The target is an OmpA/MotB protein from Marinobacter sp. ELB17, possibly a single domain of it. Its site combines helices and loops, with a hydrophobic patch and several arginines.

Target sequence: MLADALKSFPDHLISIQGHSDSRSIAPALQSLYPTNWELSASRAASAVRVLREAGIDPSRMQAVGFADARPLVKEIDTVSRRKNRRIEVLLYPSQFKIKAYRPGGREPAR

Starting nanobody: EVQLVESGGGLVQAGGSLRLSCVASGIDYDLDGMAWYRQPPGNERDWVATILFDKTSYADSVKGRFTVSRDNAKNTLYLQMNSLEPEDTATYYCWDYYDDIWGQGTLVTVSS

Computed backbone of the complex, before any changes:
Amino acid sequence: MLADALKSFPDHLISIQGHSDSRSIAPALQSLYPTNWELSASRAASAVRVLREAGIDPSRMQAVGFADARPLVKEIDTVSRRKNRRIEVLLYPSQFKIKAYRPGGREPAR
Amino acid sequence: EVQLVESGGGLVQAGGSLRLSCVASGIDYDLDGMAWYRQPPGNERDWVATILFDKTSYADSVKGRFTVSRDNAKNTLYLQMNSLEPEDTATYYCWDYYDDIWGQGTLVTVSS
């Protein structure tokens, strides 16, 4: 189970990255998700909620949408579009420093 | 291969209720983006309701009377139709947004 595997790496941060295919949002869906940006971010958020219910510490996770900006394959048919509609999971060590942005302030020095 | 099969249609008196089901097969991903449409006799197919992830949306003509829901364990989309009116008479279709696939339809007839 993916959640069990993620628990085996407690010192890693988890980026849950949602992707869409290249089709414009159908009119039936536009009131909920106007663009592929909202759609892909919501796909990632749904996956985060599933992992949280499975016991993954939410402080380790982020949900990121990429819309159709990072296709896995060129879209020529239904099968290729399915490949692009996906979640990718990136693990990276939490030891990396993250610079904080402060409203009205300068970026901290390196 | 994705296939959608609707059921639950039939004849019902005005003011009655029906629950339609749409069973999906051949799906290897979540049924996150689904909708119900209906086609009244001699008319175009009209949007009824959408479910995408945790959000639902409804046509004005059915708000408060119809509820879309899904059971991911059974790969089934539902449409609960209450307070039915003769104007709700139509063939009801489920639609899969991701593969642009339609079911065969189930006929609902509401008599006065």

All structures and outcomes here come from computation, and none from experiment. Numbering runs sequentially along each chain, without an antibody scheme. Each step makes substitutions in the parent sequence, the best binder so far.

Step 1. What happens with phenylalanine in place of Leu52, glutamate in place of Phe53, glutamine in place of Ser57 and asparagine in place of Asp100?

Prediction: The variant is inferior by the score. In the parent's CDR2, Leu52 and Phe53 both rest against target Tyr33 and Leu39, and Ser57 hydrogen-bonds to target Ser31; Asp100 in CDR3 only grazes the target. A charge on that hydrophobic patch may be costly, but the variant cannot be placed reliably.

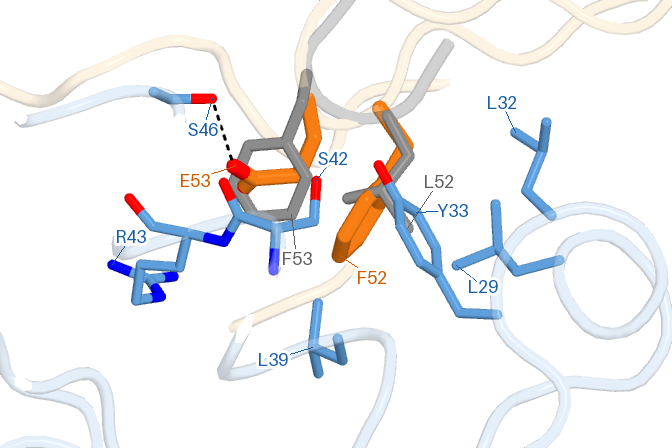
Glutamate in place of Phe53 and phenylalanine in place of Leu52, with old side chains gray, new ones orange and target residues, including Tyr33 and Leu39, blue. Dashes in these pictures mark polar contacts in a single prediction; a bond that most other predictions lack is treated as absent in the text.

Step 2. What about aspartate in place of Thr50, threonine in place of Leu52, asparagine in place of Asp54 and phenylalanine in place of Tyr97?

Prediction: The set comes out behind, with no dependable structure. Binder Thr50, Leu52 and Tyr97 had surrounded target Leu29, while Asp54 formed a salt bridge with target Arg49. Added polarity around the leucine or loss of the charge pair could be responsible.

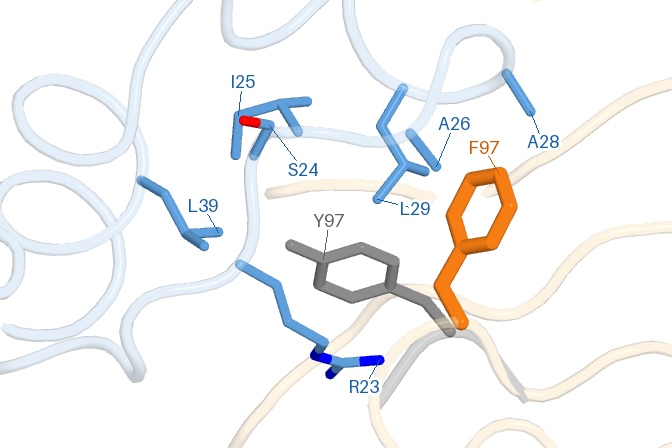
Phenylalanine in place of Tyr97, overlaid on the parent's pose, near target Ala26 and Leu29.

Step 3. How does phenylalanine in place of Leu52 fare with tryptophan in place of Tyr98?

Prediction: The modelled interface deteriorates. Tyr98 in CDR3 had hydrogen-bonded to target Arg43 and, through its backbone, to target Arg23 and Arg85. Both replacements are bulkier, suggesting crowding, though their contacts are uncertain.

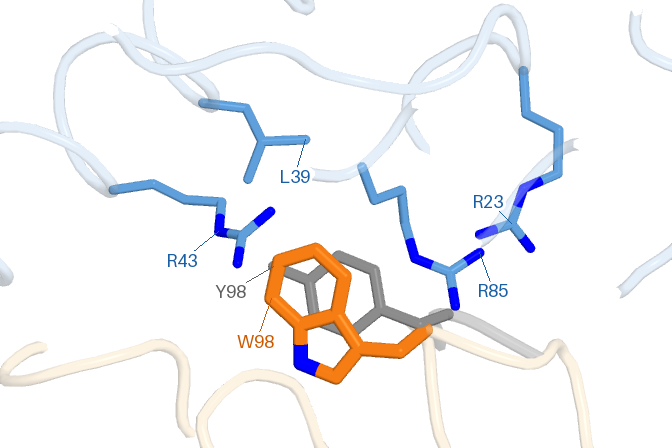
Tryptophan in place of Tyr98, among target Arg23, Arg43 and Arg85.

Step 4. What follows from tyrosine in place of Phe53 and isoleucine in place of Tyr98?

Prediction: The pair is predicted to impair binding. Tyr98 had lain against target Arg43 and Arg85, and branched isoleucine lacks a flat ring for such packing. Without a trustworthy pose, neither substitution can be singled out.

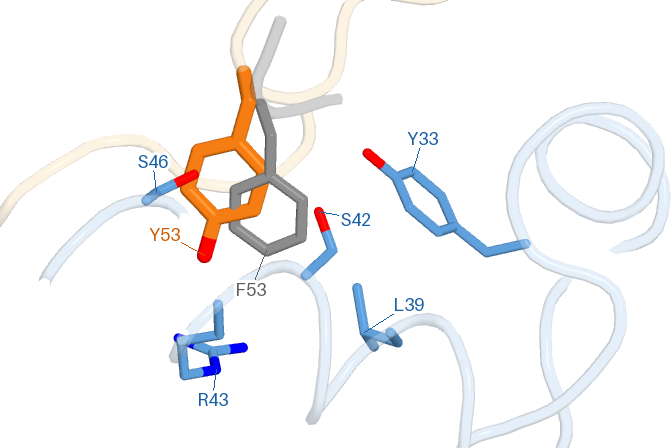
Tyrosine in place of Phe53, near target Tyr33, Leu39 and Ser42.

Step 5. What do serine in place of Thr56 and phenylalanine in place of Tyr97 do?

Prediction: Their predicted effect is negative. Thr56 only brushed target Leu32, while Tyr97 covered target Ala26 and Leu29 and bonded through its backbone to target Arg23. Phenylalanine could do the same, so the old contacts offer no explanation, and the new ones are unresolved.

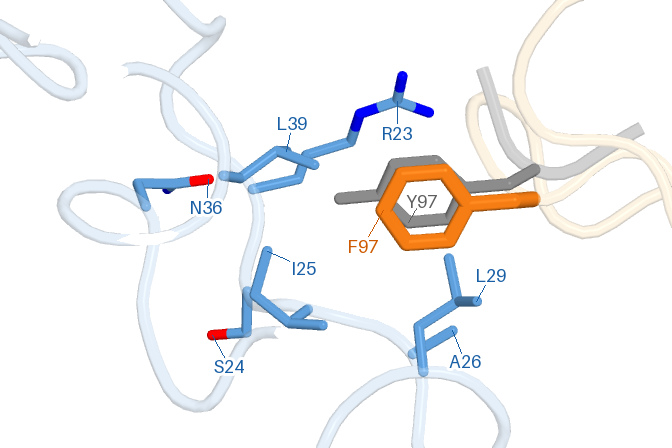
Phenylalanine in place of Tyr97, near target Arg23, Ala26 and Leu29.

Step 6. How does glycine in place of Ser57 fare with phenylalanine in place of Tyr98?

Prediction: The result is about level, so the parent sequence stays. Side-chain hydrogen bonds to target Ser31 and Arg43 disappear, but Phe98 keeps its backbone bonds and meets target Leu39. That packing, with new CDR2 contacts to target Leu32 and Tyr33, may compensate.

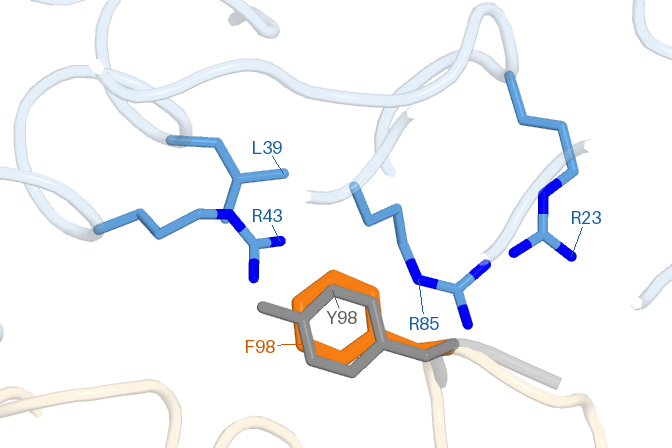
Phenylalanine in place of Tyr98, near target Leu39, Arg43 and Arg85.

Step 7. What comes of glutamine in place of the binder's Tyr29?

Prediction: The score is essentially unchanged, and the substitution is not kept. This CDR1 tyrosine only skimmed target Arg82, so it probably contributes little, although the variant's placement is doubtful.

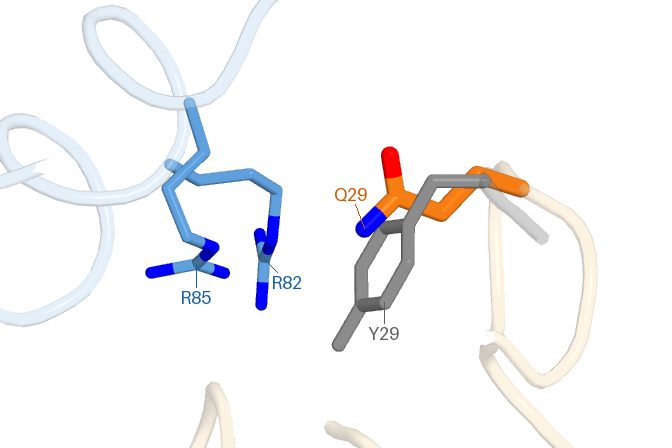
Glutamine in place of Tyr29, near target Arg82 and Arg85.

Step 8. What about phenylalanine in place of Lys55?

Prediction: It comes out behind. Lys55 had leaned on target Leu32. A rigid ring may fit there less readily than lysine's flexible chain, but no reliable structure confirms this.

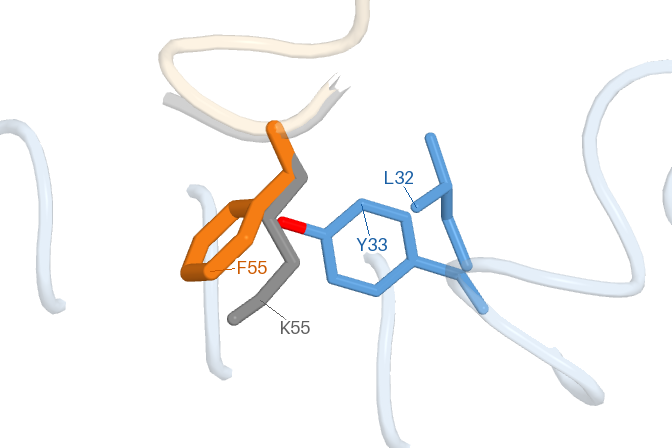
Phenylalanine in place of Lys55, overlaid on the parent's pose, near target Leu32 and Tyr33.

Step 9. What happens with phenylalanine in place of Thr50 and threonine in place of Asp99?

Prediction: The design is inferior by the score and has no settled pose. Thr50 had hydrogen-bonded to the backbone of target Ala28, and Asp99 had formed salt bridges with target Arg82 and Arg85. The replacements lack the necessary hydroxyl and charge, respectively, and either loss could matter.

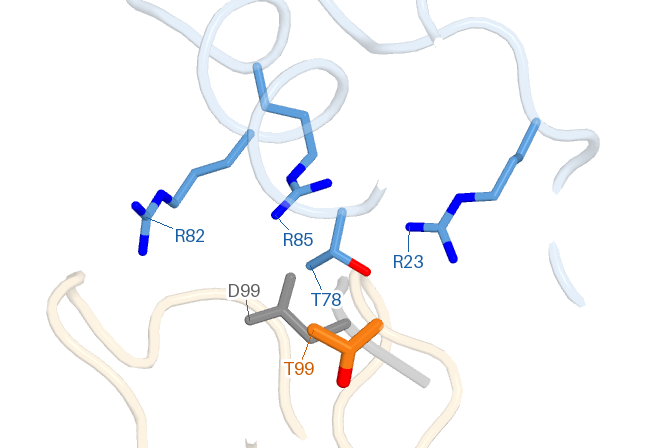
Threonine in place of Asp99, near target Thr78, Arg82 and Arg85.

Step 10. What do glutamate in place of Asp30 and tryptophan in place of Tyr97 do?

Prediction: The modelled interface improves, and both enter the parent sequence. Trp97 retains tyrosine's contacts and adds target Ile25 and Leu39, while binder Trp95 now meets target Leu29. Binder position 30 has no lasting contact either way, so the broader ring is the likelier cause, though it is not tested alone.

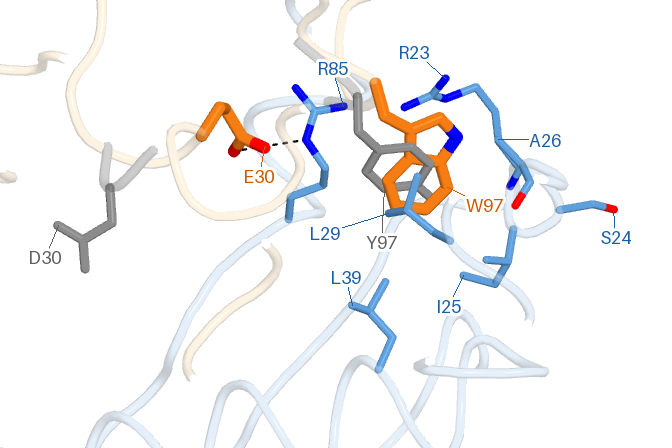
Tryptophan in place of Tyr97 and glutamate in place of Asp30, with target Ile25, Leu29 and Leu39.

Step 11. What comes of tryptophan in place of Tyr98 by itself?

Prediction: It is predicted to impair binding. Tyr98 had hydrogen-bonded to target Arg23, Arg43 and Arg85. The variant's contacts are uncertain, but since step 6 tolerated losing the hydroxyl, tryptophan's size or shape seems the problem.

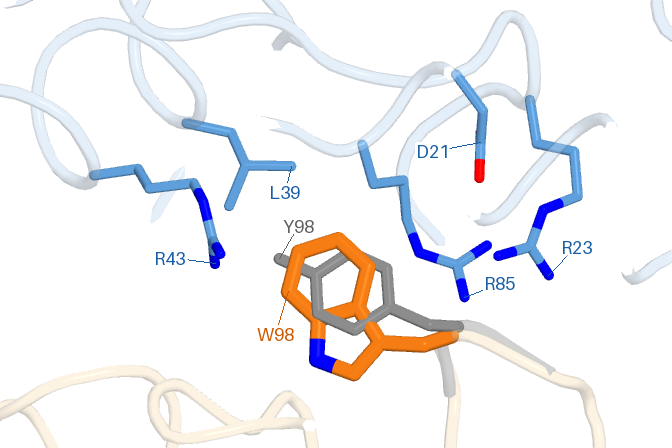
Tryptophan in place of Tyr98, near target Arg23, Leu39 and Arg43.

Step 12. How does alanine in place of Leu52 fare?

Prediction: It is superior by the score and is carried forward. Ala52 gives up leucine's contacts with target Leu29 and Leu39, but stays against target Tyr33 and gains a backbone hydrogen bond to it. Binder Tyr29 and Trp95 also lose packing. Perhaps the small side chain lets CDR2 settle into a fit that outweighs those losses.

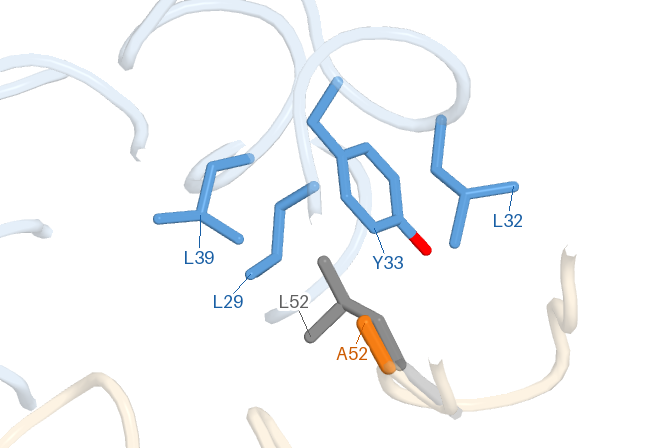
Alanine in place of Leu52, near target Leu29, Tyr33 and Leu39.

Step 13. What follows from isoleucine in place of Thr56 and tryptophan in place of Tyr98?

Prediction: The pair comes out far behind, with no credible pose. Thr56 hardly reached target Leu32, whereas Tyr98 engaged target Arg23, Arg43 and Arg85. Step 11 makes tryptophan the main suspect, although isoleucine may add to the cost.

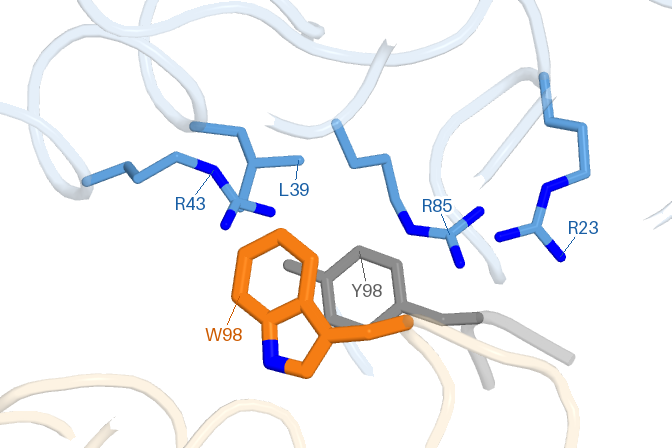
Tryptophan in place of Tyr98, beside target Arg23, Arg43 and Arg85.

Step 14. What about tyrosine in place of Thr50 and isoleucine in place of Trp97?

Prediction: The modelled interface deteriorates sharply. Tyrosine may be too long to reproduce Thr50's bond to target Ala28, and isoleucine too small to span target Ile25, Ala26, Leu29 and Leu39 as Trp97 did. The new geometry is too uncertain to tell.

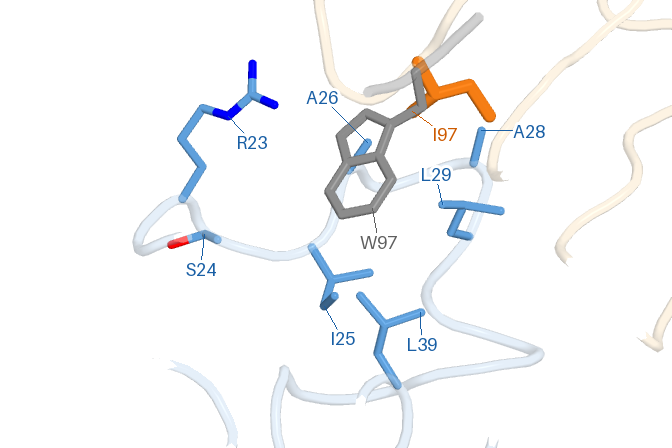
Isoleucine in place of Trp97, near target Ile25, Ala26 and Leu29.

Step 15. What happens with tyrosine in place of Trp97 and phenylalanine in place of Tyr98?

Prediction: The predicted effect is positive, and both join the parent sequence. Tyr97 lets go of target Ile25 and Leu39. Phe98 loses the hydrogen bond to target Arg43, but takes over the Leu39 contact and adds a backbone bond to target Arg85. The neighbouring rings may work best when chosen as a pair.

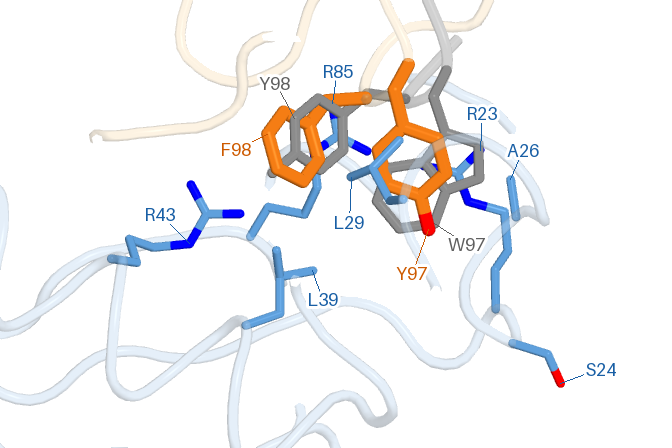
Tyrosine in place of Trp97 and phenylalanine in place of Tyr98, with target Arg23, Leu39 and Arg85.

Step 16. What does serine in place of the binder's Asp32 do?

Prediction: The effect is about neutral, leaving the parent sequence as it is. Asp32 was only at the fringe of target Arg43 and serine makes no consistent contact, so little seems at stake.

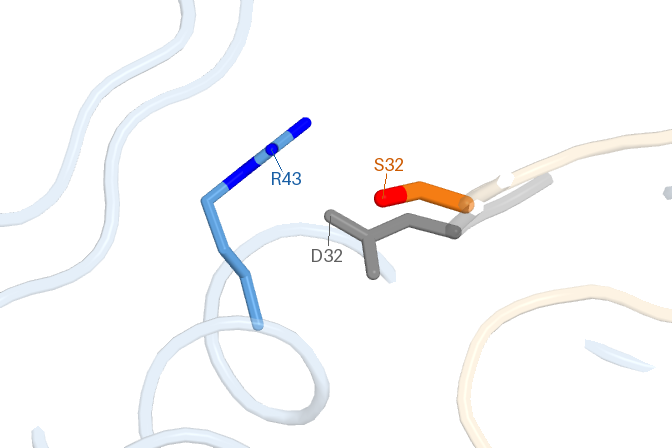
Serine in place of Asp32, with target Arg43.

Step 17. How does tryptophan in place of Phe98 fare with glutamate in place of Asp99?

Prediction: The variant is far inferior by the score. Trp98 keeps phenylalanine's contacts and adds target Arg43, and Glu99 preserves the salt bridges. Binder Lys55 loses target Tyr33, but packing grows elsewhere, so the contacts do not explain the drop. Earlier steps point toward tryptophan.

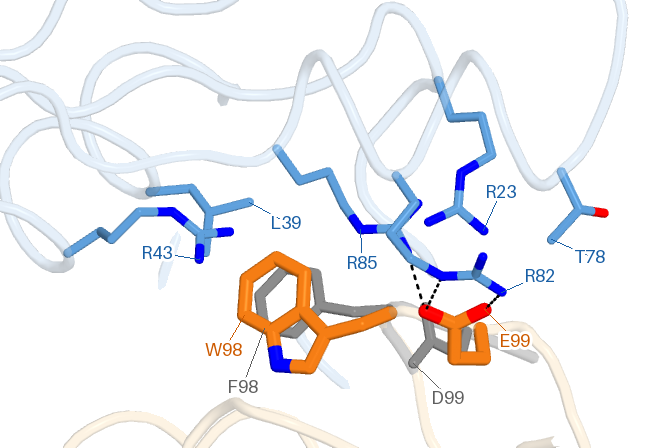
Tryptophan in place of Phe98 and glutamate in place of Asp99, with target Arg43, Arg82 and Arg85.

Step 18. What comes of aspartate in place of Ser57 and tyrosine in place of Trp95?

Prediction: The pair roughly ties with the parent sequence and is not retained. Asp57 gains a hydrogen bond to target Ser31, while Tyr95 loses tryptophan's faint contacts. Binder Thr50 loses its bond to target Ala28 and its packing against target Leu29, which may cancel the gain.

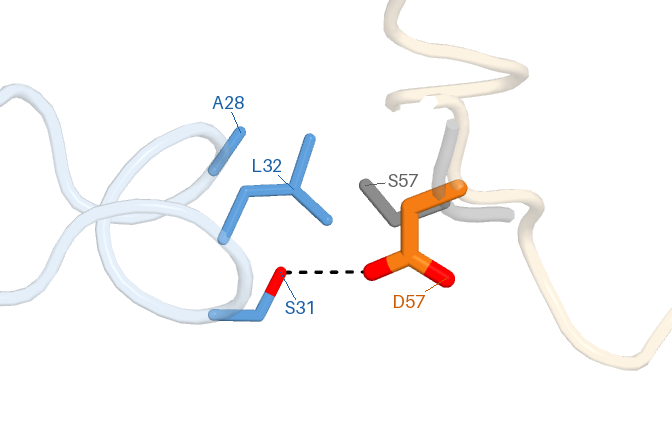
Aspartate in place of Ser57, near target Ala28, Ser31 and Leu32.

Step 19. What happens with isoleucine in place of Asp28, tyrosine in place of Phe53, isoleucine in place of Thr56 and glutamate in place of Asp99?

Prediction: Together they are predicted to improve binding, and all are kept. Tyr53 holds phenylalanine's contacts and extends to target Ser46, a plausible neighbour for its hydroxyl. Glu99 still pairs with target Arg82 and Arg85. Binder Ile28 has no stable contact and Ile56 only grazes target Leu32, while binder Thr50, Trp95 and Tyr97 gain packing. No single substitution can take the credit.

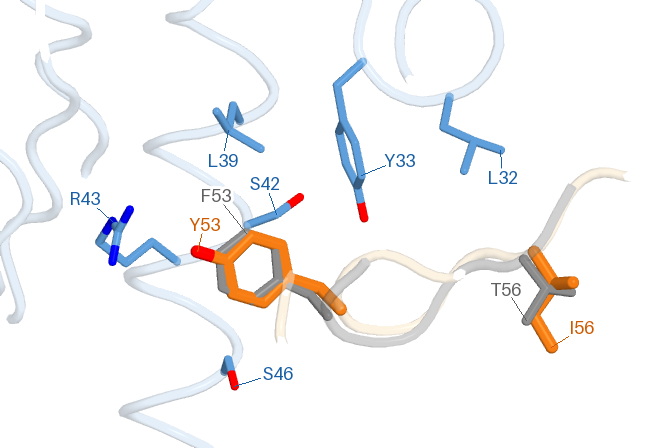
Tyrosine in place of Phe53 and isoleucine in place of Thr56, with target Leu32, Tyr33 and Ser46.

The design from step 19 is the best overall, far ahead of the start in the prediction and with a confidently modelled interface. It differs from the start by carrying Ile28, Glu30, Ala52, Tyr53, Ile56, Phe98 and Glu99.

Final sequence: EVQLVESGGGLVQAGGSLRLSCVASGIIYELDGMAWYRQPPGNERDWVATIAYDKISYADSVKGRFTVSRDNAKNTLYLQMNSLEPEDTATYYCWDYFEDIWGQGTLVTVSS

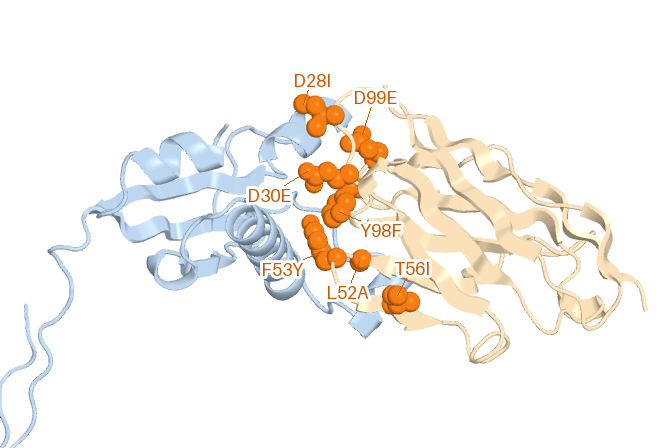
The final complex, with the target pale blue, the binder pale orange and side chains that differ from the start as orange spheres.

The predictions favor a binder that covers the target's hydrophobic patch with CDR2 and engages its arginines with CDR3. In CDR2, that means compact Thr50 bonding to the backbone of target Ala28, small Ala52 against target Tyr33, tyrosine or phenylalanine at 53 across target Tyr33 and Leu39, and Lys55 along target Leu32. In CDR3, it means tyrosine or tryptophan at 97 over target Ala26 and Leu29, preferably as Tyr97 paired with Phe98, whose backbone bonds to target Arg23 and Arg85. Either acidic residue at 99 can pair with target Arg82 and Arg85.

The predictions argue most clearly against tryptophan at binder position 98, and also against phenylalanine at 55. Rings or aspartate at 50, phenylalanine or threonine at 52, glutamate at 53, phenylalanine at 97, isoleucine at 97 or 98 and an uncharged residue at 99 are suspect too, though each appears only alongside other substitutions. Extra contacts alone are a poor guide here, since a smaller side chain can come out ahead.